# Nanobody mutations at the surface of a possible restriction system protein

The target was a possible restriction system protein from Pararhodospirillum photometricum, perhaps a single domain of it.

Target: MPVDEAETRKRLMKMDPYAFEAHVVSFFEAEGVRAWVTKKSNDMGVDGFVDGPDGLIVIQCKRYALDNLVGAPEVQQFKGVIEENEALKGYIVTTSYFSTPAQASAAKSDRVVLVDGDELIRWHREERVTR

Starting nanobody, numbered sequentially along the chain: DVQLQASGGGSVQAGGSLRLSCVASQNILDIDFMGWYRQVPGSQRERVALINDRGSSYAGSVEGRFTISRDNAKNSIYLQMNNLKPEDSAVYYCRAYLGRQYWGQGTQVTVSS

Structure prediction before any mutation:
Amino acid sequence: MPVDEAETRKRLMKMDPYAFEAHVVSFFEAEGVRAWVTKKSNDMGVDGFVDGPDGLIVIQCKRYALDNLVGAPEVQQFKGVIEENEALKGYIVTTSYFSTPAQASAAKSDRVVLVDGDELIRWHREERVTR
Amino acid sequence: DVQLQASGGGSVQAGGSLRLSCVASQNILDIDFMGWYRQVPGSQRERVALINDRGSSYAGSVEGRFTISRDNAKNSIYLQMNNLKPEDSAVYYCRAYLGRQYWGQGTQVTVSS
Repeated sequence: MPVDEAETRKRLMKMDPYAFEAHVVSFFEAEGVRAWVTKKSNDMGVDGFVDGPDGLIVIQCKRYALDNLVGAPEVQQFKGVIEENEALKGYIVTTSYFSTPAQASAAKSDRVVLVDGDELIRWHREERVTR
Repeated sequence: DVQLQASGGGSVQAGGSLRLSCVASQNILDIDFMGWYRQVPGSQRERVALINDRGSSYAGSVEGRFTISRDNAKNSIYLQMNNLKPEDSAVYYCRAYLGRQYWGQGTQVTVSS
């Protein structure tokens, strides 16, 4: 059945923070790999892990209002999180969007995957979310 | 803050077995996951096995030969390594994640042909 994008966006924004993280992680679990939400996180930490066939993947979630963009400093910090965790790659997943500088920062790395609100909505229709 | 102490390394002939142990300073029921990584000089540290409350996973190169397990009462994880091969020779590190990652000191495993 087709996904109602407006209704899906409303639902995402009503989730409490842990439910949102679990929902994001569930897309990876649906691909048949182990994934889980961390038991404890901080502002600079990891919200979830994916135990992929080629290595560990880290997930950070930013459930932001549409006018609150994820900026370049947040992407730069996340590159450090990927390195510190010795991860294969990392996903920043937001209900909002990434600023142009954030996108440019991420493009300089082959280990950072940006998932904005439009793509997150598309995940509700897609069979594969990993890249 | 989590302190990890790994032990059980040593030298064995190819085809032999070793059992690694790692004791955590925190209750492992509070730890997100634990695992074993290994590193040869000049290479990046690679995942060998992970375990959490939901199960365990293995690198393809060790699946079927290595088994990770937990003993919650002893705050410990183990790596049973069977049918060892020379390419398994490395320093093995215990890892835990609780708000951030923590690493043990490492224990040398040497497998001679």

All structures and outcomes below reflect how a predictive model saw the interface, and none came from an experiment.

## The binding loops and the target's strands

The first mutant combined R54D and G99R, and computed binding went up. In CDR2, Arg54 had formed a salt bridge with target Glu29 and a hydrogen bond to the Ala35 backbone, whereas Asp54 made no lasting contact. In CDR3, Arg99 lay against target Lys40 despite their shared charge, where glycine had held nothing. Added packing may have outweighed the lost bonds. This mutant became the reference, the design on which further mutants were built and judged.

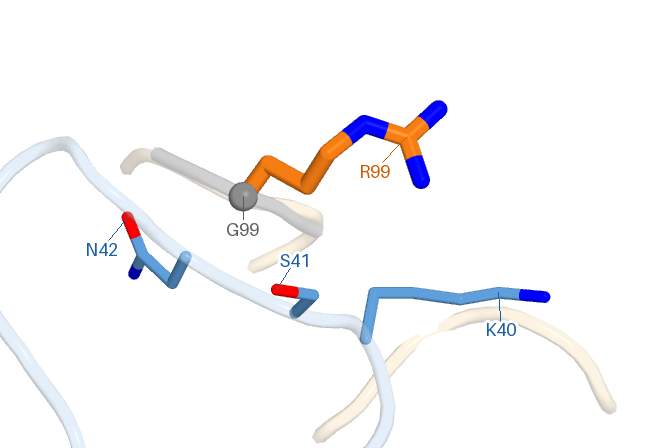
G99R beside target Lys40, Ser41 and Asn42, with the old side chain in gray, the new in orange and target residues in blue. Each close-up shows one of several predicted models, with close polar atoms joined by dashes; the text goes by what most predictions agree on, which may be fewer bonds.

D32W with G55D produced a large predicted loss. Asp32 in CDR1 had hydrogen-bonded to target Trp36 and the Lys39 backbone, while the backbone of Gly55 in CDR2 had bonded to target Arg34. The mutant had no reliable placement, so crowding by the larger side chains was only a possible explanation.

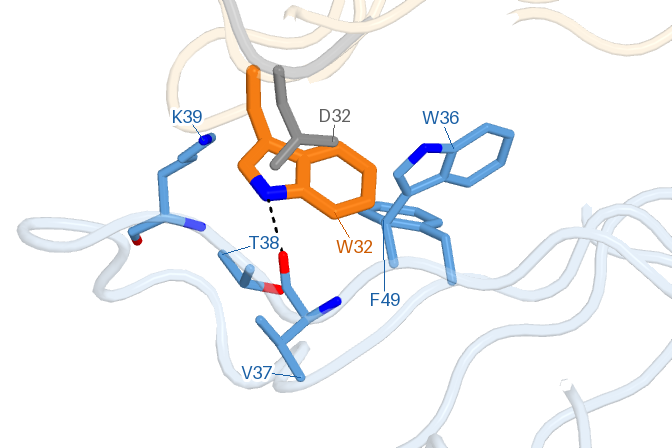
D32W with target Trp36, Val37, Thr38, Lys39 and Phe49.

For D30S with R95I, predicted binding was weaker. Position 30 only grazed the target with either residue. Arg95 in CDR3, however, had hydrogen-bonded to the side chain and backbone of target Asn85, which isoleucine's hydrocarbon side chain could not do. Binder Gln101 also lost its hold on target Glu84, suggesting that this polar patch had loosened.

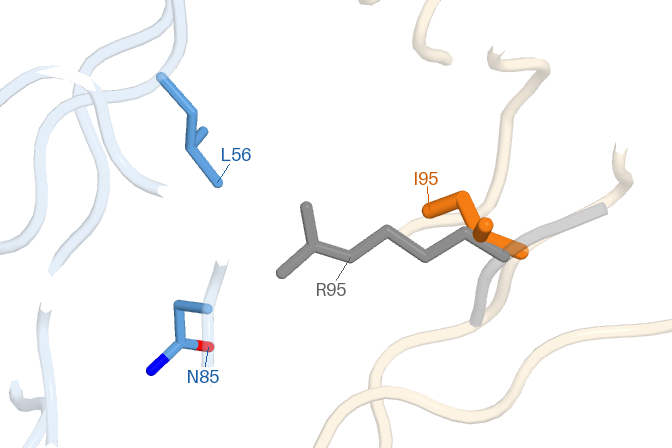
R95I near target Leu56 and Asn85.

F33M and G55R together had a strongly negative predicted effect. Phe33 in CDR1 had rested on target Trp36 and Phe49, an aromatic surface suited to a flat ring, and Gly55 had supplied the backbone bond to Arg34. No dependable complex emerged. Both charges had now fared badly at position 55, perhaps for lack of room, though each came with another mutation.

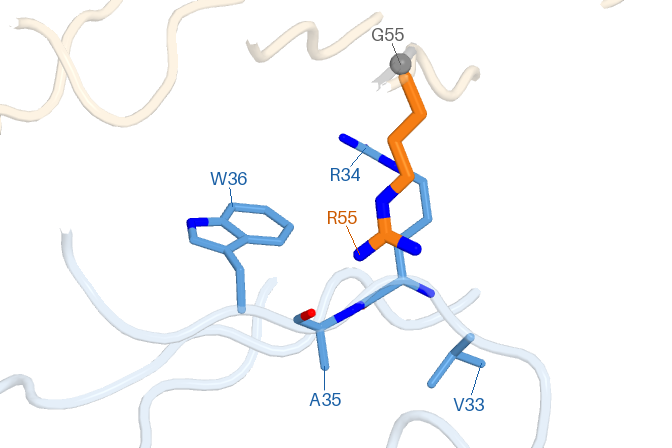
G55R, overlaid on the reference pose, with target Val33, Arg34, Ala35 and Trp36.

Computed binding fell sharply with L50P and S56A, both in CDR2. Leu50 had only brushed target Arg34, Asp51 and Leu56, and Ser56 only Arg34, yet the mutant's position on the target was uncertain. Such light contacts did not explain the result. Proline, which lacks an amide hydrogen, may have distorted the binder's own strand.

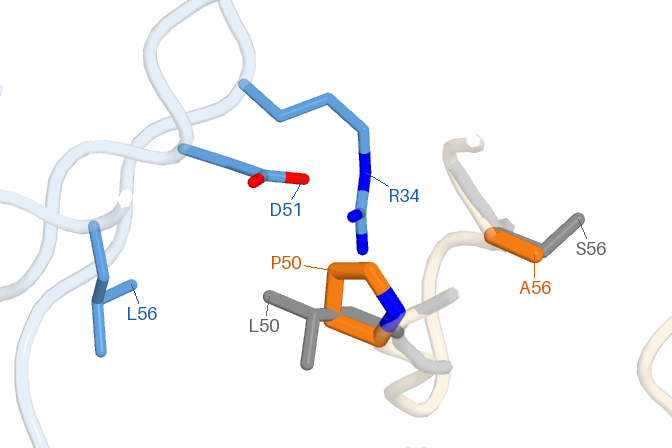
L50P and S56A, superimposed on the reference pose, near target Arg34, Asp51 and Leu56.

## CDR3 and the loops around target Lys39 and Asn85

The mutant carrying Y97R and Q101M was superior by the score. Arg97 retained tyrosine's packing on target Phe49 but hydrogen-bonded to Asn85 instead of Asn42. Arginine can serve both roles because it has a long stem and a flat, hydrogen-donating tip. Met101 still lay against target Asn85 but gave up glutamine's contacts with Glu84.

Elsewhere, binder Asp32 gained packing on target Thr38 and Phe49, and binder Phe33 on Leu56. Framework Arg45 lost its salt bridge to target Glu86, and Arg47 its bonds to the target backbone. The shift apparently favored closer CDR1 packing, and both mutations entered the reference.

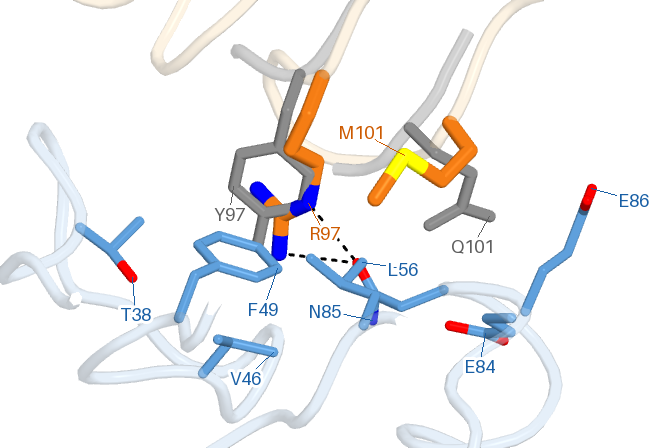
Y97R and Q101M among target Thr38, Val46, Phe49, Leu56, Glu84, Asn85 and Glu86.

R99S with M101S brought a predicted loss. Ser99 still touched target Met44, as Arg99 had in the current reference, but Ser101 scarcely reached Glu84 and Asn85. Binder Arg95 also lost a salt bridge it had been making with target Glu86. Serine was probably too short to replace methionine's packing.

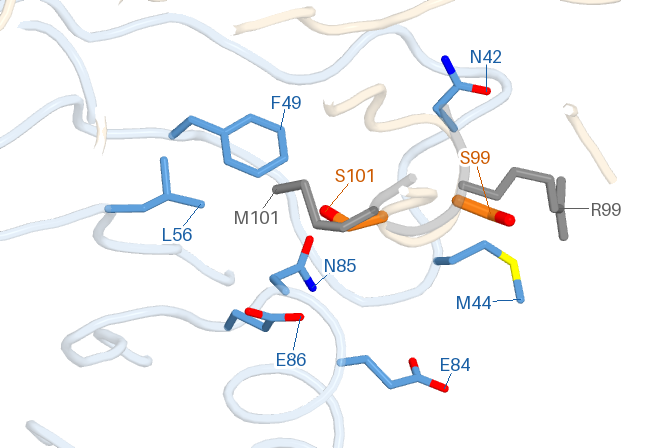
R99S and M101S with target Asn42, Met44, Phe49, Leu56, Glu84, Asn85 and Glu86.

With L29P in CDR1 and D53E in CDR2, computed binding went down. Pro29 preserved leucine's backbone hydrogen bond to target Lys39, and Glu53 preserved aspartate's salt bridge to the same lysine. The unchanged contacts left the decline unexplained.

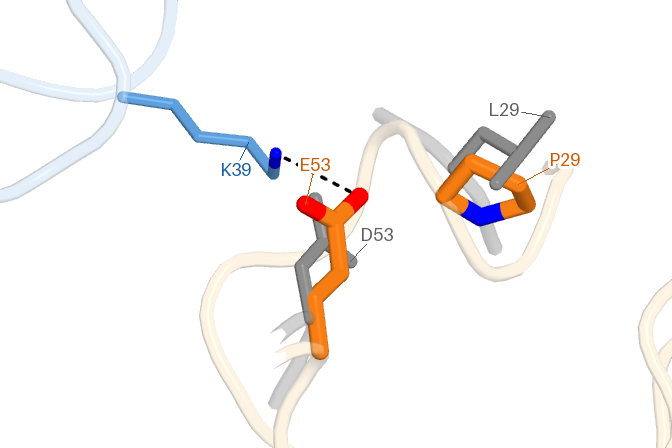
L29P and D53E beside target Lys39.

L50A with R97L was far inferior by the score. Leu50 had by now settled against target Trp36 and Asp51, while Arg97 linked Phe49 and Asn85. The mutant could not be placed with confidence. Alanine plausibly left a gap, and leucine at position 97 had no polar tip to offer Asn85.

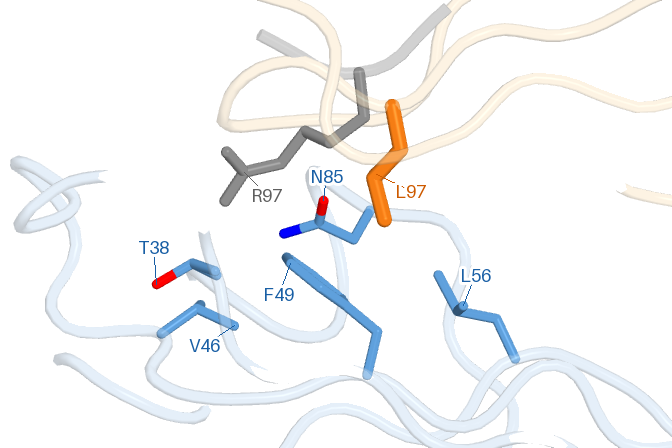
R97L with target Thr38, Val46, Phe49, Leu56 and Asn85.

## The rim and the aromatic center

The predicted effect of I31F with L98Y was positive. Phe31 in CDR1 merely skimmed target Lys39, as isoleucine had, and neither residue at CDR3 position 98 made a persistent contact. The new interaction was a backbone hydrogen bond from binder Asp32 to target Trp36. The rings may therefore have acted indirectly by shaping the loops. Both were carried into the reference.

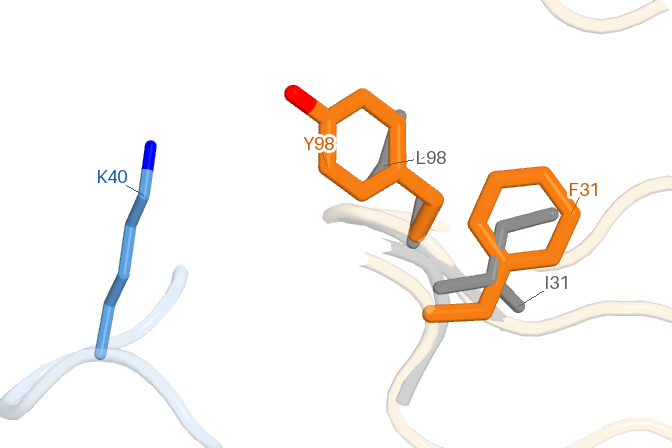
I31F and L98Y near target Lys40.

Predicted binding was much weaker for D32S with L50V. Val50 kept leucine's contacts with target Trp36 and Asp51. Ser32 retained the backbone bond to Trp36 and the packing on Phe49, but lost contact with Thr38 and the bond to the Lys39 backbone. Aspartate's grip on this loop seemed worth its proximity to the like-charged target Asp43, although valine could have shared the blame.

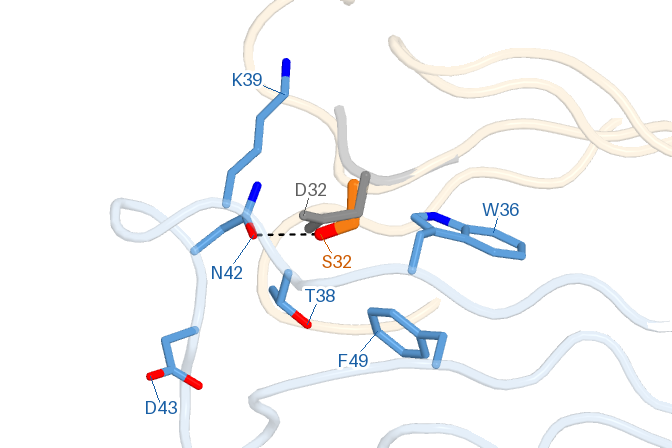
D32S amid target Trp36, Thr38, Lys39, Asn42, Asp43 and Phe49.

D32M and R95H sent computed binding steeply down, leaving no trustworthy binding arrangement. Methionine lacked the carboxylate with which Asp32 could bond to the target Lys39 backbone. Histidine, shorter than arginine and mostly neutral, was unlikely to reproduce Arg95's bond to the target Asn85 backbone and salt bridge with Glu86.

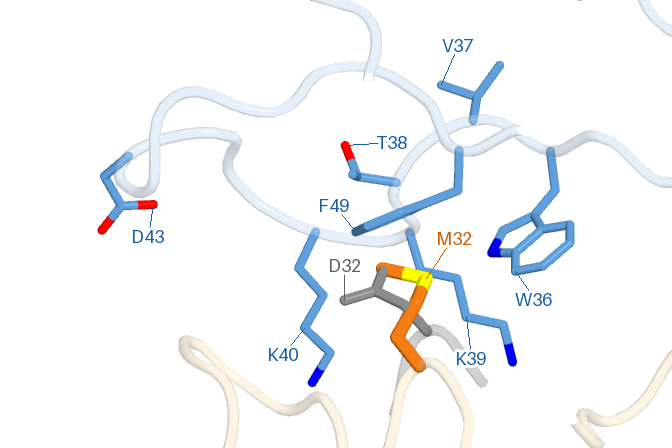
D32M with target Trp36, Val37, Thr38, Lys39, Lys40, Asp43 and Phe49.

F31Y with F33L proved inferior by the score. Tyr31 stayed peripheral, lightly touching target Lys39 and Asn42. Leu33 kept phenylalanine's contacts with target Trp36 and Leu56 but missed Phe49. Binder Leu50 also slipped off Trp36, while Arg97 gained packing on target Val46. Leucine apparently covered the aromatic surface less completely than a ring.

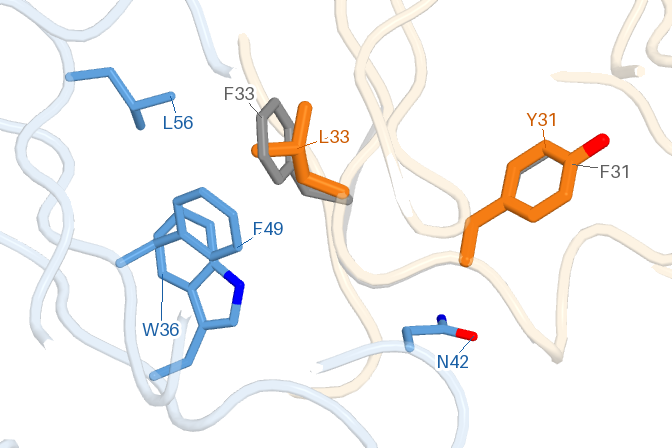
F31Y and F33L with target Trp36, Asn42, Phe49 and Leu56.

A large predicted loss followed F33S with R99F, and the binder's orientation became uncertain. Serine was presumably too small and polar to replace Phe33 on target Trp36, Phe49 and Leu56. At position 99, a rigid ring replaced the flexible arginine that had lain on target Met44, and its separate effect was unknown.

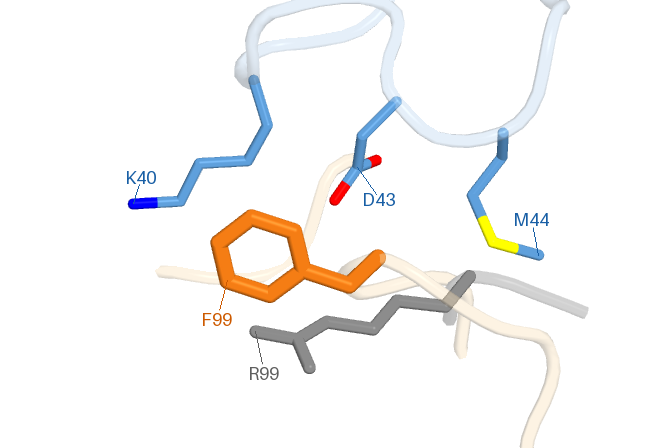
R99F near target Lys40, Asp43 and Met44.

## The loop around target Asp43 and its neighbors

Y98I with R99K made predicted binding far weaker. Ile98 grazed target Lys40, where tyrosine had made no stable contact. Lys99 lost arginine's packing on target Met44 and only brushed Asn42 and Asp43. Two hydrogen bonds also disappeared, from binder Gly55 to target Arg34 and from binder Arg97 to the target Asp43 backbone. Keeping the positive charge was not enough in this pair, perhaps because the shape of CDR3 changed.

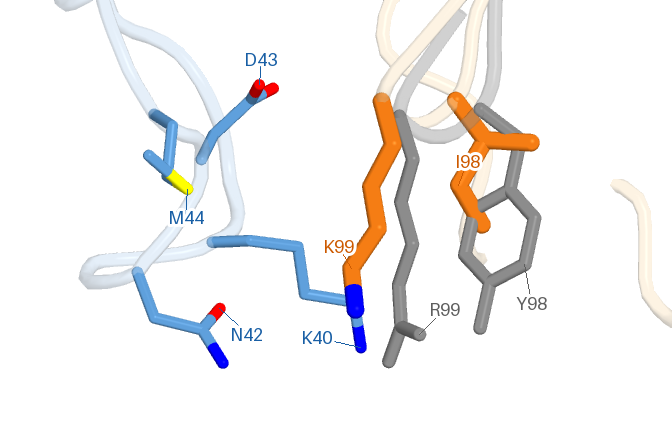
Y98I and R99K beside target Lys40, Asn42, Asp43 and Met44.

For S56I with R97T, the predicted effect was strongly negative. Position 56 remained in marginal contact with target Arg34. Thr97 still packed on target Phe49 but lost arginine's salt bridge to Asp43 and its hydrogen bonds to Asn85 and the Asp43 backbone. Binder Arg95 and Trp103 let go of target Glu86, and Leu50 left Trp36. New bonds from binder Arg45, Arg47 and Arg95 did not compensate. Threonine was probably too short to span the two target loops.

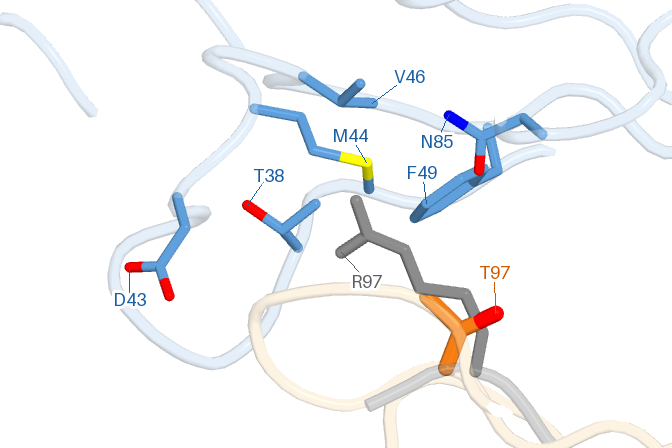
R97T with target Thr38, Asp43, Met44, Val46, Phe49 and Asn85.

D32Q with F33A was far inferior by the score and yielded no credible docking position. Glutamine, longer than aspartate and uncharged, may have fitted poorly against target Thr38 and Lys39. Alanine removed the ring that had covered target Trp36, Phe49 and Leu56.

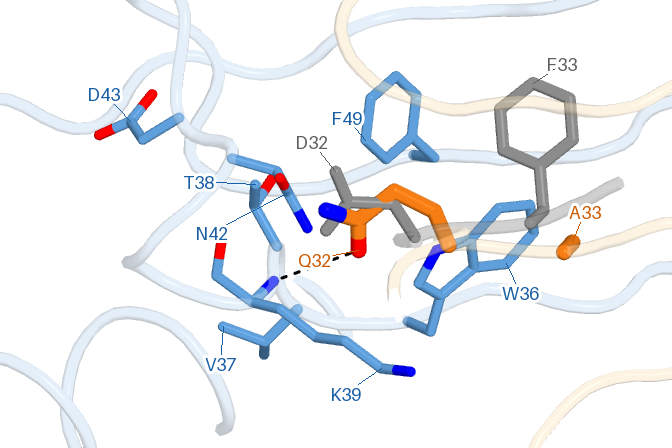
D32Q and F33A among target Trp36, Val37, Thr38, Lys39, Asn42, Asp43 and Phe49.

## What the target wanted from a binder

The best design carried I31F, R54D, Y97R, L98Y, G99R and Q101M. Its interface was modelled with confidence, and its predicted binding was much stronger than at the start.

Final nanobody: DVQLQASGGGSVQAGGSLRLSCVASQNILDFDFMGWYRQVPGSQRERVALINDDGSSYAGSVEGRFTISRDNAKNSIYLQMNNLKPEDSAVYYCRARYRRMYWGQGTQVTVSS

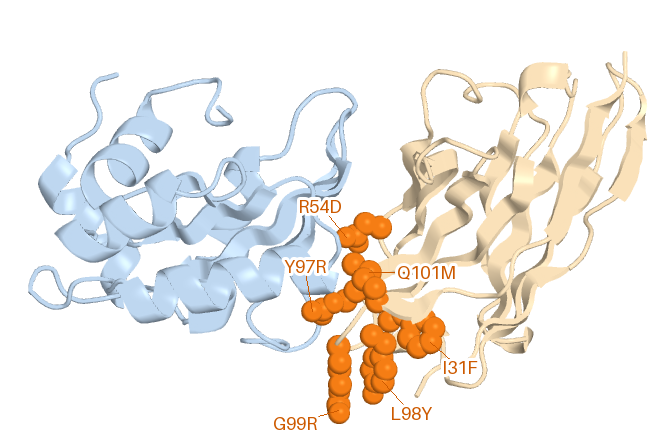
The final complex, with the target in pale blue, the binder in pale orange and side chains differing from the start as orange spheres.

Because mutations came in pairs, each individual preference remained an inference. The predictions favored hydrophobic cover for target Trp36, Phe49 and Leu56, supplied by an aromatic ring at binder position 33 with leucine at 50 alongside. They also favored short acidic residues around target Lys39, with Asp32 bonding to its backbone and Asp53 pairing with its charge. Gly55 held target Arg34 through a backbone bond, while binder Arg47 and Ser57 engaged target Asp51.

In CDR3, the predictions favored long side chains. Arg95 reached target Asn85 and Glu86, Arg97 joined Asp43, Phe49 and Asn85, Arg99 rested on Met44, and Met101 lay against Asn85. Phe31 and Tyr98 were favored as a pair despite making little contact.

The changes to avoid, by these predictions, were replacing Asp32, shrinking Phe33 or Leu50, putting proline at 50 or a charged side chain at 55, and exchanging the CDR3 arginines for shorter or nonpolar residues. Even mutants with conservative swaps, such as lysine at 99 or glutamate at 53, came with predicted losses.